# A minibinder against a Leptospira oxidoreductase

The binder covers a mixed surface of strands, loops and short helical stretches, where charged side chains lie beside exposed aromatic ones. This surface belongs to a Leptospira oxidoreductase, an FAD-binding domain protein, and the sequence here may be only one domain of it. All structures and binding effects below are computed predictions rather than measurements.

Target: MGQKFLKLVHKENISASSDLYRFERSDGSAFEFVGGQYVILNLGNDADGKSIKRAYSILSSDSKTGSFQICLKRLGTGKASSILPKLELGAELEYSGPWGKFVGDPTWPTPGFSLILATDTGITSLAGLLLSKKFSDRLDSTITVWFKTKEEDFLSEKVLKNLLSGISNFPNIFQIPSISDPDRISAVLEILKSILGDCTVPENAFLSGDGNILREVRSELIRLGTLESRIGMEAFFNTQRNPSPVASLGV

Starting binder, 67 residues: MRLVKRIRRRQSDGRVYGVAVYENDDGTYTVEFEMKLPDGEWVEIDDMEVPEETANILWNEVAAFLR

Structure prediction before any mutation:
């Protein structure tokens, strides 16, 4: 199988820390995917010759396969943050994918109640699901939740609203404590119980984001009666632990 | 920099993830997140440079999730 290449065709700064990048396949062919999947971009080699590869959730509708977009953090100390912001339009990257099983299941009962829950950067997988053809006919029977860590500046509610324009579902957004706060997990679970109420057990769940939070939410859903086989998880090992930014000083 | 600890574990969807922690010469730490692709290749899928306290928090959370 020959190598696959993408061409960067659009960049947009959307927050202090994040950009949207849009890619097309370099040969002009359609990129087939299912909303909720991700791609792996090859960013080249580091100084030791080790491949620098990064996974990004596809953040656009799977009904439009001529191009796709991702959201990336521009700021950080990692290798990708030194490479991706410097890419110019027309740059080509080797890639693989689509990958992932965080997708709608056509065998699920259509009138069933679903929960989609994301933390921080997991919002990109959540958005991918909401934009997917496979999930479109259950949007009215889905509760969508986004937990934002209070220091997080990844993707604004305004940008998310634009991305989900025309979609009949939008996440309920809650701020949660910093990762170092010992009350972080209990805060998440308390909000979850409030959202679900005393008698609501999701038949299906899609959880994306911080692996520690996801594990605890999964355990709670199983305790409440959600079948383990009906809980999809996409753990993000997103490593951007944002300190309080002072970047506004350099406008 | 030197490797301090690493864990790699297969997940229920067949993917193998890992996290590695390195100590840097200046006293900061590098945390690398790894994944084994379907073709068997190990790739570093993210990394960050953080103070020791943050590296410990990240390790404890990710290692617990991977188990």
């Amino acid at each position: 199988m020959g190598q696959k290449f993408l061409k960067l065709v659009h960049k947009e700064n959307i927050s202090a820390s994040s950009d949207l990048y849009r890619f097309e396949r370099s040969d002009g062919s359609a990129f087939e995917f299912v909303g909720g999947q991700y791609v792996i971009l090859n960013l080249g080699n580091d100084a030791d010759g080790k491949s620098i590869k990064r996974a990004y959730s596809i953040l656009s509708s799977d009904s439009k396969t001529g191009s796709f977009q991702i959201c990336l953090k521009r700021l950080g100390t990692g290798k990708a943050s030194s490479i991706l912001p410097k890419l110019e339009l027309g740059a080509e990257l080797e890639y693989s994918g689509p990958w992932g099983k965080f997708v709608g299941d056509p065998t699920w009962p259509t009138p069933g109640f679903s929960l989609i829950l994301a933390t921080d950067t997991g919002i990109t997988s959540l958005a991918g699901l909401l934009l997917s053809k496979k999930f479109s006919d259950r949007l009215d029977s889905t509760i969508t939740v986004w937990f934002k860590t209070k220091e997080e500046d990844f993707l604004s509610e305004k940008v998310l609203k634009n991305l989900l324009s025309g979609i009949s579902n939008f996440p309920n957004i809650f701020q949660i404590p910093s990762i170092s706060d010992p009350d972080r997990i209990s805060a998440v679970l308390e909000i979850l119980k409030s959202i679900l109420g005393d008698c609501t057990v999701p038949e299906n769940a899609f959880l994306s984001g911080d692996g520690n939070i996801l594990r605890e939410v999964r355990s709670e859903l199983i305790r409440l009666g959600t079948l383990e086989s009906r809980i999809g998880m996409e753990a993000f090992f997103n490593t951007q632990r944002n300190p309080s930014p002072v970047a506004s000083l350099g406008v | 920099m030197r490797l301090v600890k690493r864990i790699r574990r297969r997940q229920s969807d067949g993917r193998v993830y890992g996290v590695a922690v390195y100590e840097n010469d200046d006293g900061t730490y590098t945390v690398e997140f790894e994944m084994k692709l379907p073709d068997g290749e190990w790739v570093e899928i993210d990394d960050m440079e953080v103070p020791e306290e943050t590296a410990n928090i990240l390790w404890n959370e990710v290692a617990a999730f991977l188990r």

Each variant is built on and compared with the reference, the best design so far. Mutations are always in the binder.

## The helix, a loop and strand 4

We assess p.Ser12Pro with p.Ala64Arg, and the binder is predicted to perform like the reference. In the loop, serine has no steady partner and proline only grazes target Arg218. In the helix, Ala64 has a backbone hydrogen bond to target Arg215, whereas Arg64 sets a like charge beside it. The pose shifts, and gains and losses elsewhere may cancel.

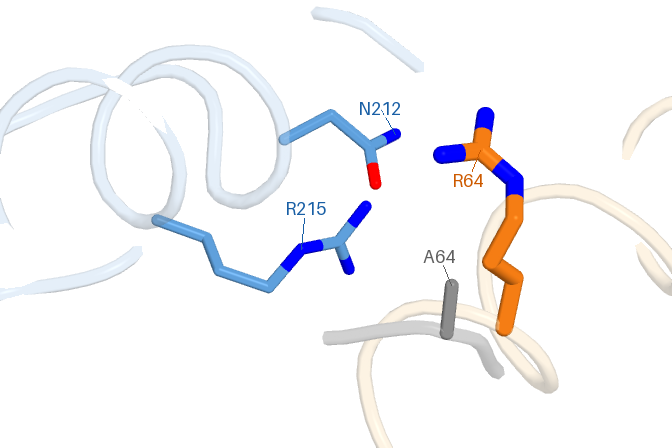
Close-up of p.Ala64Arg with target Asn212 and Arg215, showing the old side chain in gray, the new one in orange and target residues in blue. Each close-up shows one of several predicted models, with close polar atoms joined by dashes; some don't hold up in repeat predictions, and the text doesn't count them.

What p.Met48Ser and p.Phe65Met together do to predicted binding is weaken it. Met48, on strand 4, only brushes target Thr77, while Phe65 in the helix lies against target Gly211, Met233, Ala235 and Phe237. The variant has no reliable placement, and the two mutations cannot be separated here.

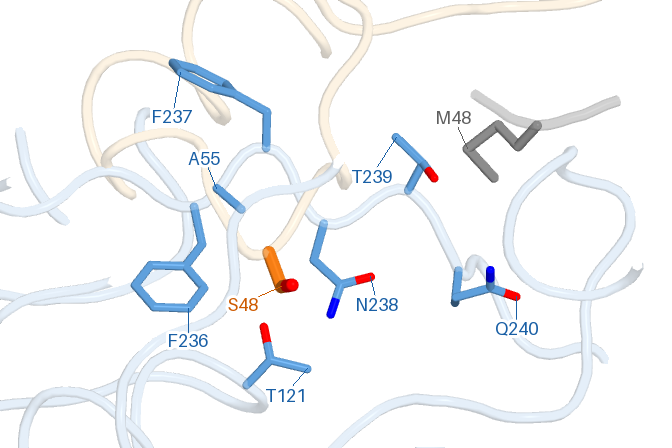
p.Met48Ser laid onto the reference pose, with target Phe237, Asn238 and Thr239.

Adding p.Val43Gln and p.Asp46Glu to strand 4 should make binding weaker. Val43 rests on target Lys53, and Asp46 pairs with target Arg54 while touching Thr239. No dependable pose remains. Either the polar glutamine or the longer acid could be responsible.

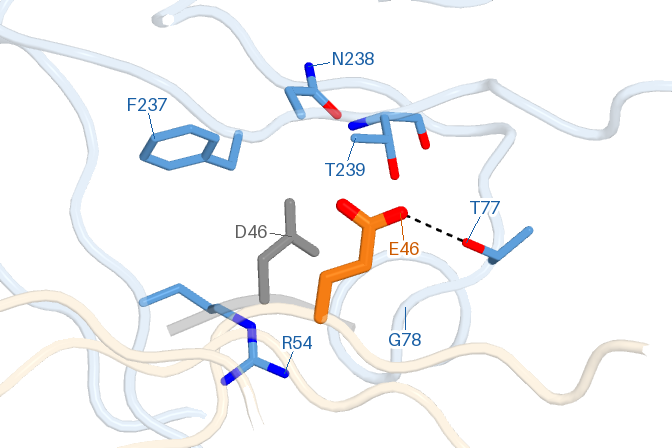
p.Asp46Glu with target Arg54, Phe237 and Thr239.

Our model estimates that p.Asp46Leu alone diminishes binding, leaving the complex unresolved. Leucine is branched like aspartate but cannot form the salt bridge to target Arg54, which suggests that the charge matters here.

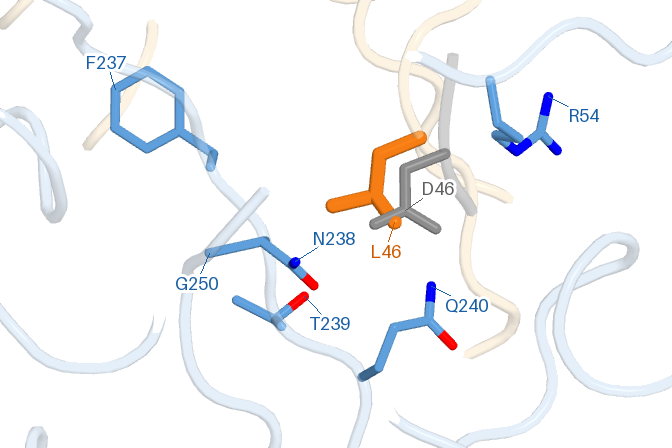
p.Asp46Leu with target Arg54, Phe237 and Thr239.

With p.Val43Ile, the binder is expected to match the reference. Isoleucine keeps valine's contact with target Lys53 and also reaches target Ile40. The site seems to accept either branched hydrophobic residue without rewarding the extra carbon.

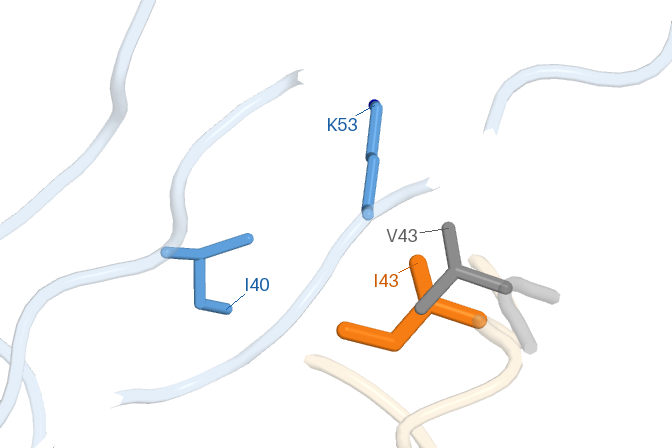
p.Val43Ile with target Ile40 and Lys53.

## Strands 3 and 4 and their surroundings

The predicted effect of p.Phe33Arg, on strand 3, is to leave binding about as it is. Phenylalanine sits against target Phe237 and Thr239. Arginine keeps the Phe237 contact and hydrogen-bonds to the backbone of target Ala235. The pose moves, and Phe237 loses binder Tyr17, Phe65 and Leu66 but gains Val31, so this looks like an even trade.

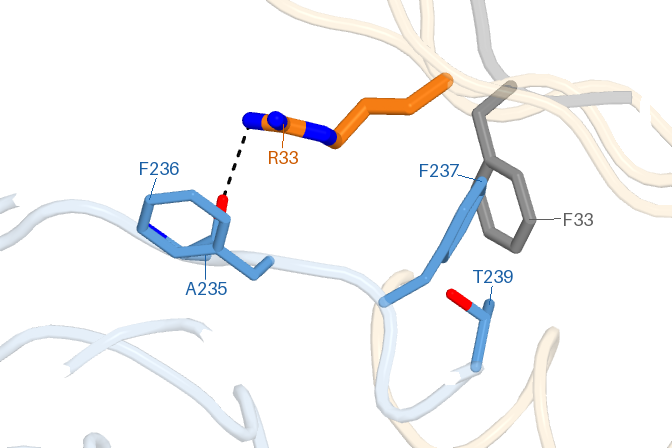
p.Phe33Arg with target Ala235, Phe237 and Thr239.

Introducing p.Glu32Pro should loosen binding. Glu32 forms salt bridges with target Lys50 and Lys79, and the variant cannot be placed with confidence. Proline removes both the charge and a backbone hydrogen-bond donor within a strand, so the fold may suffer too.

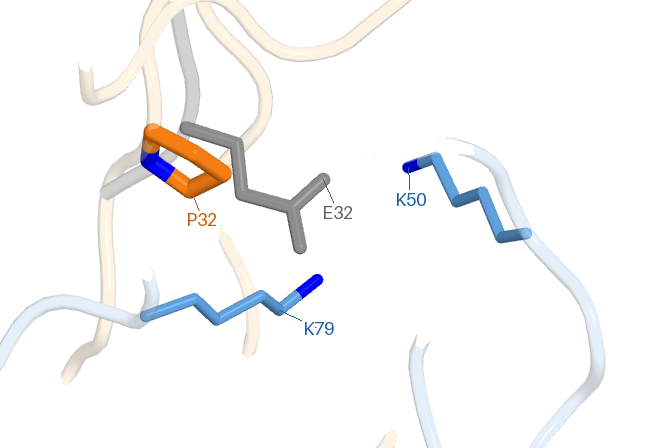
p.Glu32Pro laid onto the reference pose, with target Lys50 and Lys79.

The model estimates that p.Pro38Phe with p.Met48Gln reduces binding. Pro38, in the loop after strand 3, lies on target Trp99, and Met48 skims target Thr77. The new arrangement is uncertain. Both unfavorable pairs so far replace Met48 with a polar residue, but neither isolates that change.

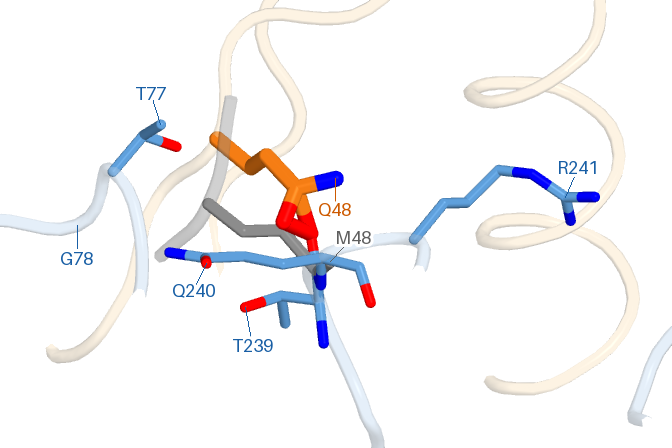
p.Met48Gln with target Thr77, Gly78 and Thr239.

We assess p.Glu41Ser with p.Glu61Leu, and the binder is predicted to underperform the reference. Glu41 on strand 4 pairs with target Lys53, and Glu61 in the helix with target Arg241. Neither replacement can form a salt bridge, which may explain why no clear pose emerges.

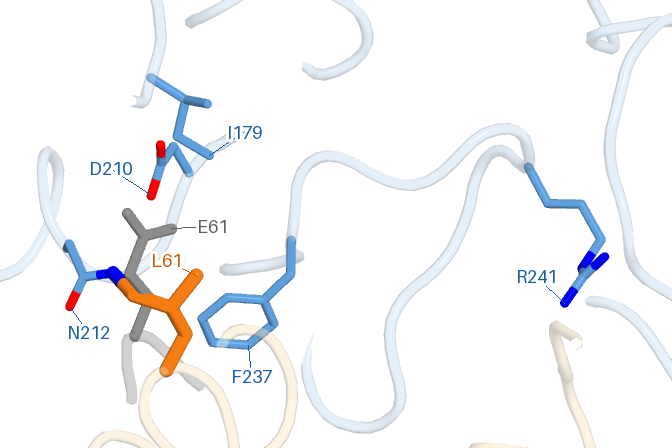
p.Glu61Leu with target Asp210, Asn212 and Arg241.

What p.Glu41Gly alone does to computed binding is weaken it, again without a trustworthy pose. A lost pairing with target Lys53 would fit both the serine and glycine results, though glycine may also make the strand too flexible.

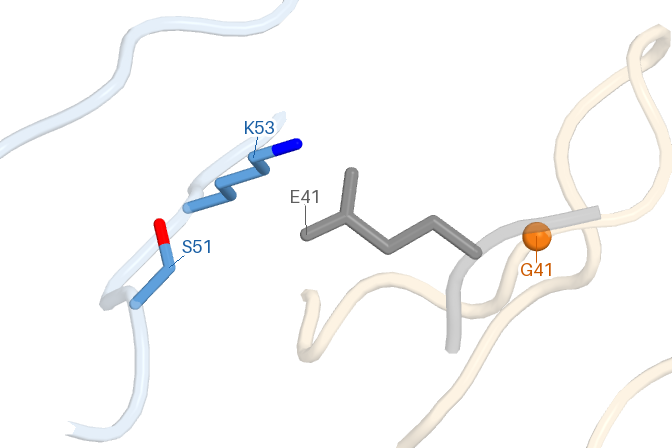
p.Glu41Gly with target Ser51 and Lys53.

## The face opposite target Glu234 and Arg215

Adding p.Ile45Lys and p.Val62Met should make binding tighter. On strand 4, lysine keeps isoleucine's backbone hydrogen bond to target Arg54, and adds a salt bridge to target Glu234 and a hydrogen bond to the Ala235 backbone. In the helix, methionine touches target Phe237 as valine does. The new charge pair is a plausible cause, but the mutations arrive together. Both are carried into the new reference.

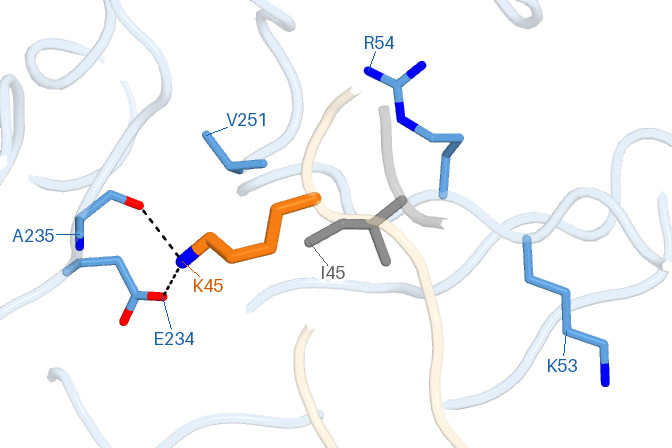
p.Ile45Lys with target Arg54, Glu234 and Ala235.

Our model estimates that p.Tyr17Met with p.Ala64Arg boosts binding, and this variant becomes the reference. Tyr17, on strand 2, now only grazes target Met233, Glu234 and Ala235, and methionine has no lasting contact. Arg64 trades alanine's backbone hydrogen bond to target Arg215 for packing against it, despite their like charges. Binder Phe65 also reaches target Leu214. These contacts do not clearly explain the gain, and Arg64 brings none in its earlier pairing.

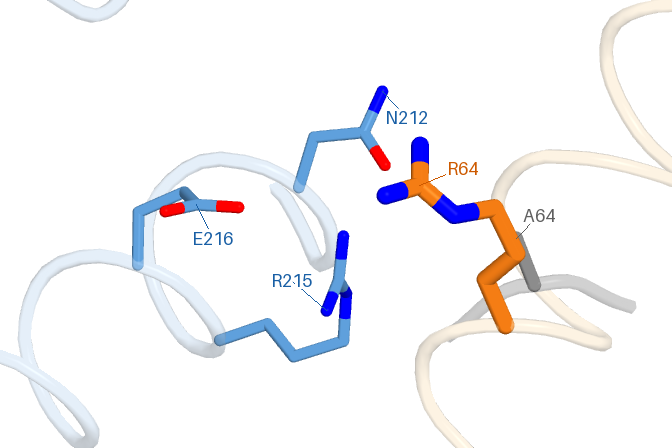
p.Ala64Arg with target Asn212, Arg215 and Glu216.

With p.Lys45Leu, the binder is predicted to fall behind the reference. The salt bridge to target Glu234 disappears, and leucine only skims target Arg54, Ala55 and Ala235. Binder Val31, Asp46 and Met48 also lose touch with target Phe237. Lysine is in the favored design against both isoleucine and leucine, which supports a role for its charge.

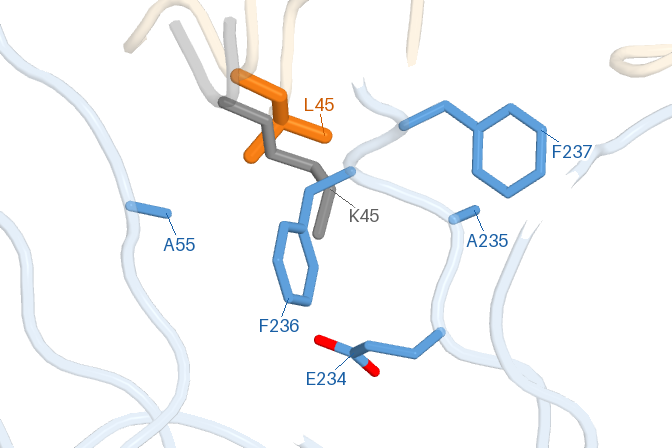
p.Lys45Leu with target Glu234, Ala235 and Phe237.

## Strands 2 and 3 and the end of the helix

What p.Leu37Phe does to predicted binding is weaken it sharply. Leu37, on strand 3, nestles against target Ile40 and Trp99, while the variant finds no convincing pose. Both side chains are hydrophobic, so the larger, rigid ring probably fits poorly.

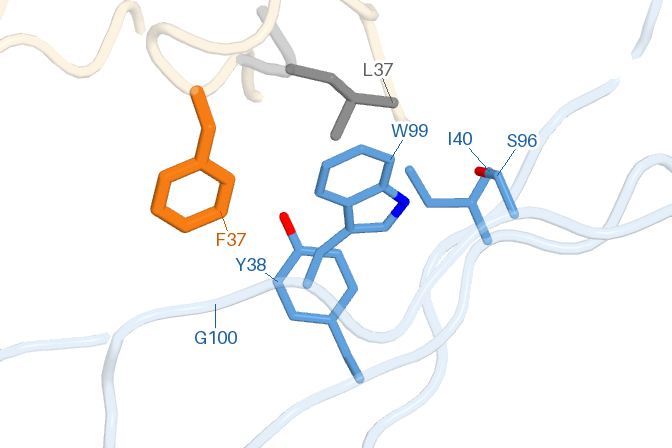
p.Leu37Phe with target Tyr38, Ile40 and Trp99.

Adding p.Arg15Pro and p.Glu32Gln should make binding much weaker. Arg15, on strand 2, pairs with target Glu234, and Glu32 with target Lys50 and Lys79. Both charges go, a proline enters a strand, and the pose becomes unreliable. Each replacement tried for Glu32 removes its acid, although glutamine's share of this loss is unknown.

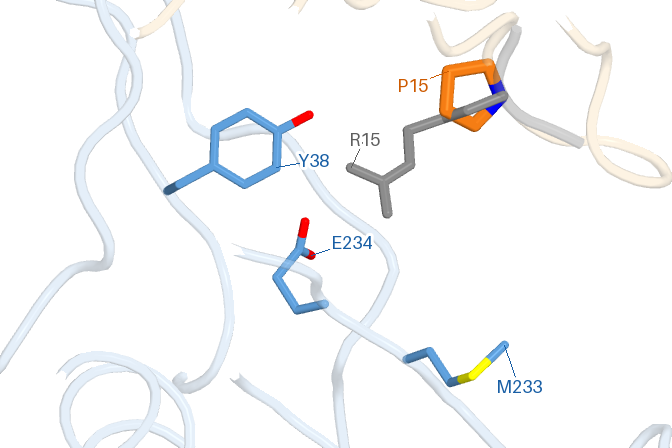
p.Arg15Pro laid onto the reference pose, with target Tyr38, Met233 and Glu234.

The model estimates that p.Phe65Met alone improves binding, so it is kept. Phenylalanine touches target Gly211, Leu214, Met233 and Ala235, whereas methionine lies on Gly211, Arg215 and Ala235. Elsewhere, binder Glu44 gains a salt bridge to target Lys79, Asp46 hydrogen-bonds to the backbone of target Phe237, and Leu58 packs against that residue. A flexible side chain may let the interface settle. The earlier loss with this mutation could therefore reflect its partner, p.Met48Ser, or the different background.

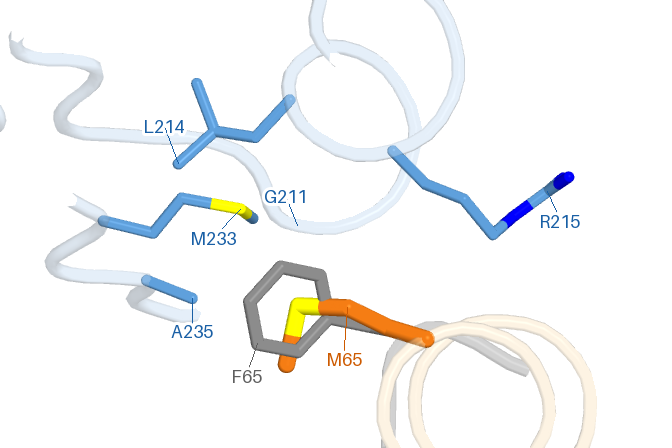
p.Phe65Met with target Gly211, Arg215 and Ala235.

## The assembled interface

This variant is the best overall, with a confidently modelled interface and far better predicted binding than the start. It carries p.Tyr17Met, p.Ile45Lys, p.Val62Met, p.Ala64Arg and p.Phe65Met.

Final binder: MRLVKRIRRRQSDGRVMGVAVYENDDGTYTVEFEMKLPDGEWVEKDDMEVPEETANILWNEMARMLR

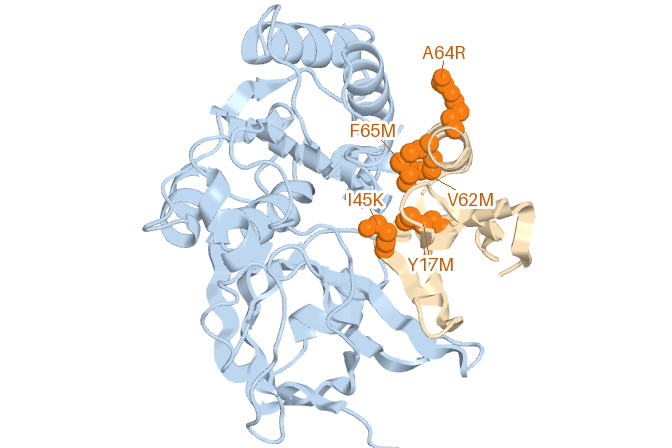
The final complex, with the target in pale blue, the binder in pale orange and side chains that differ from the start as orange spheres.

## What the predictions favor

The predictions favor complementary charges along the binder's strands: Glu32 facing target Lys79, Glu41 facing Lys53, Asp46 facing Arg54, and Lys45 facing Glu234. Single mutations support each of these. Binder Arg15, also paired with Glu234, and Glu61, paired with target Arg241, are changed only alongside other mutations. Binder Glu44 and Asp47 are never varied, but in the model they help hold strand 4 against target Lys53 to Ala55 and Lys79.

The favored hydrophobic contacts are leucine at binder position 37 against target Ile40 and Trp99, with valine or isoleucine nearby at 43. Target Phe237 is surrounded by binder Val31, Phe33, Met48, Leu58 and Met62, though position 33 tolerates arginine. In the final background, methionine is preferred to phenylalanine at 65.

The predictions argue against removing the paired charges, putting proline in the strands or placing phenylalanine at 37, and more tentatively against polar residues at 48.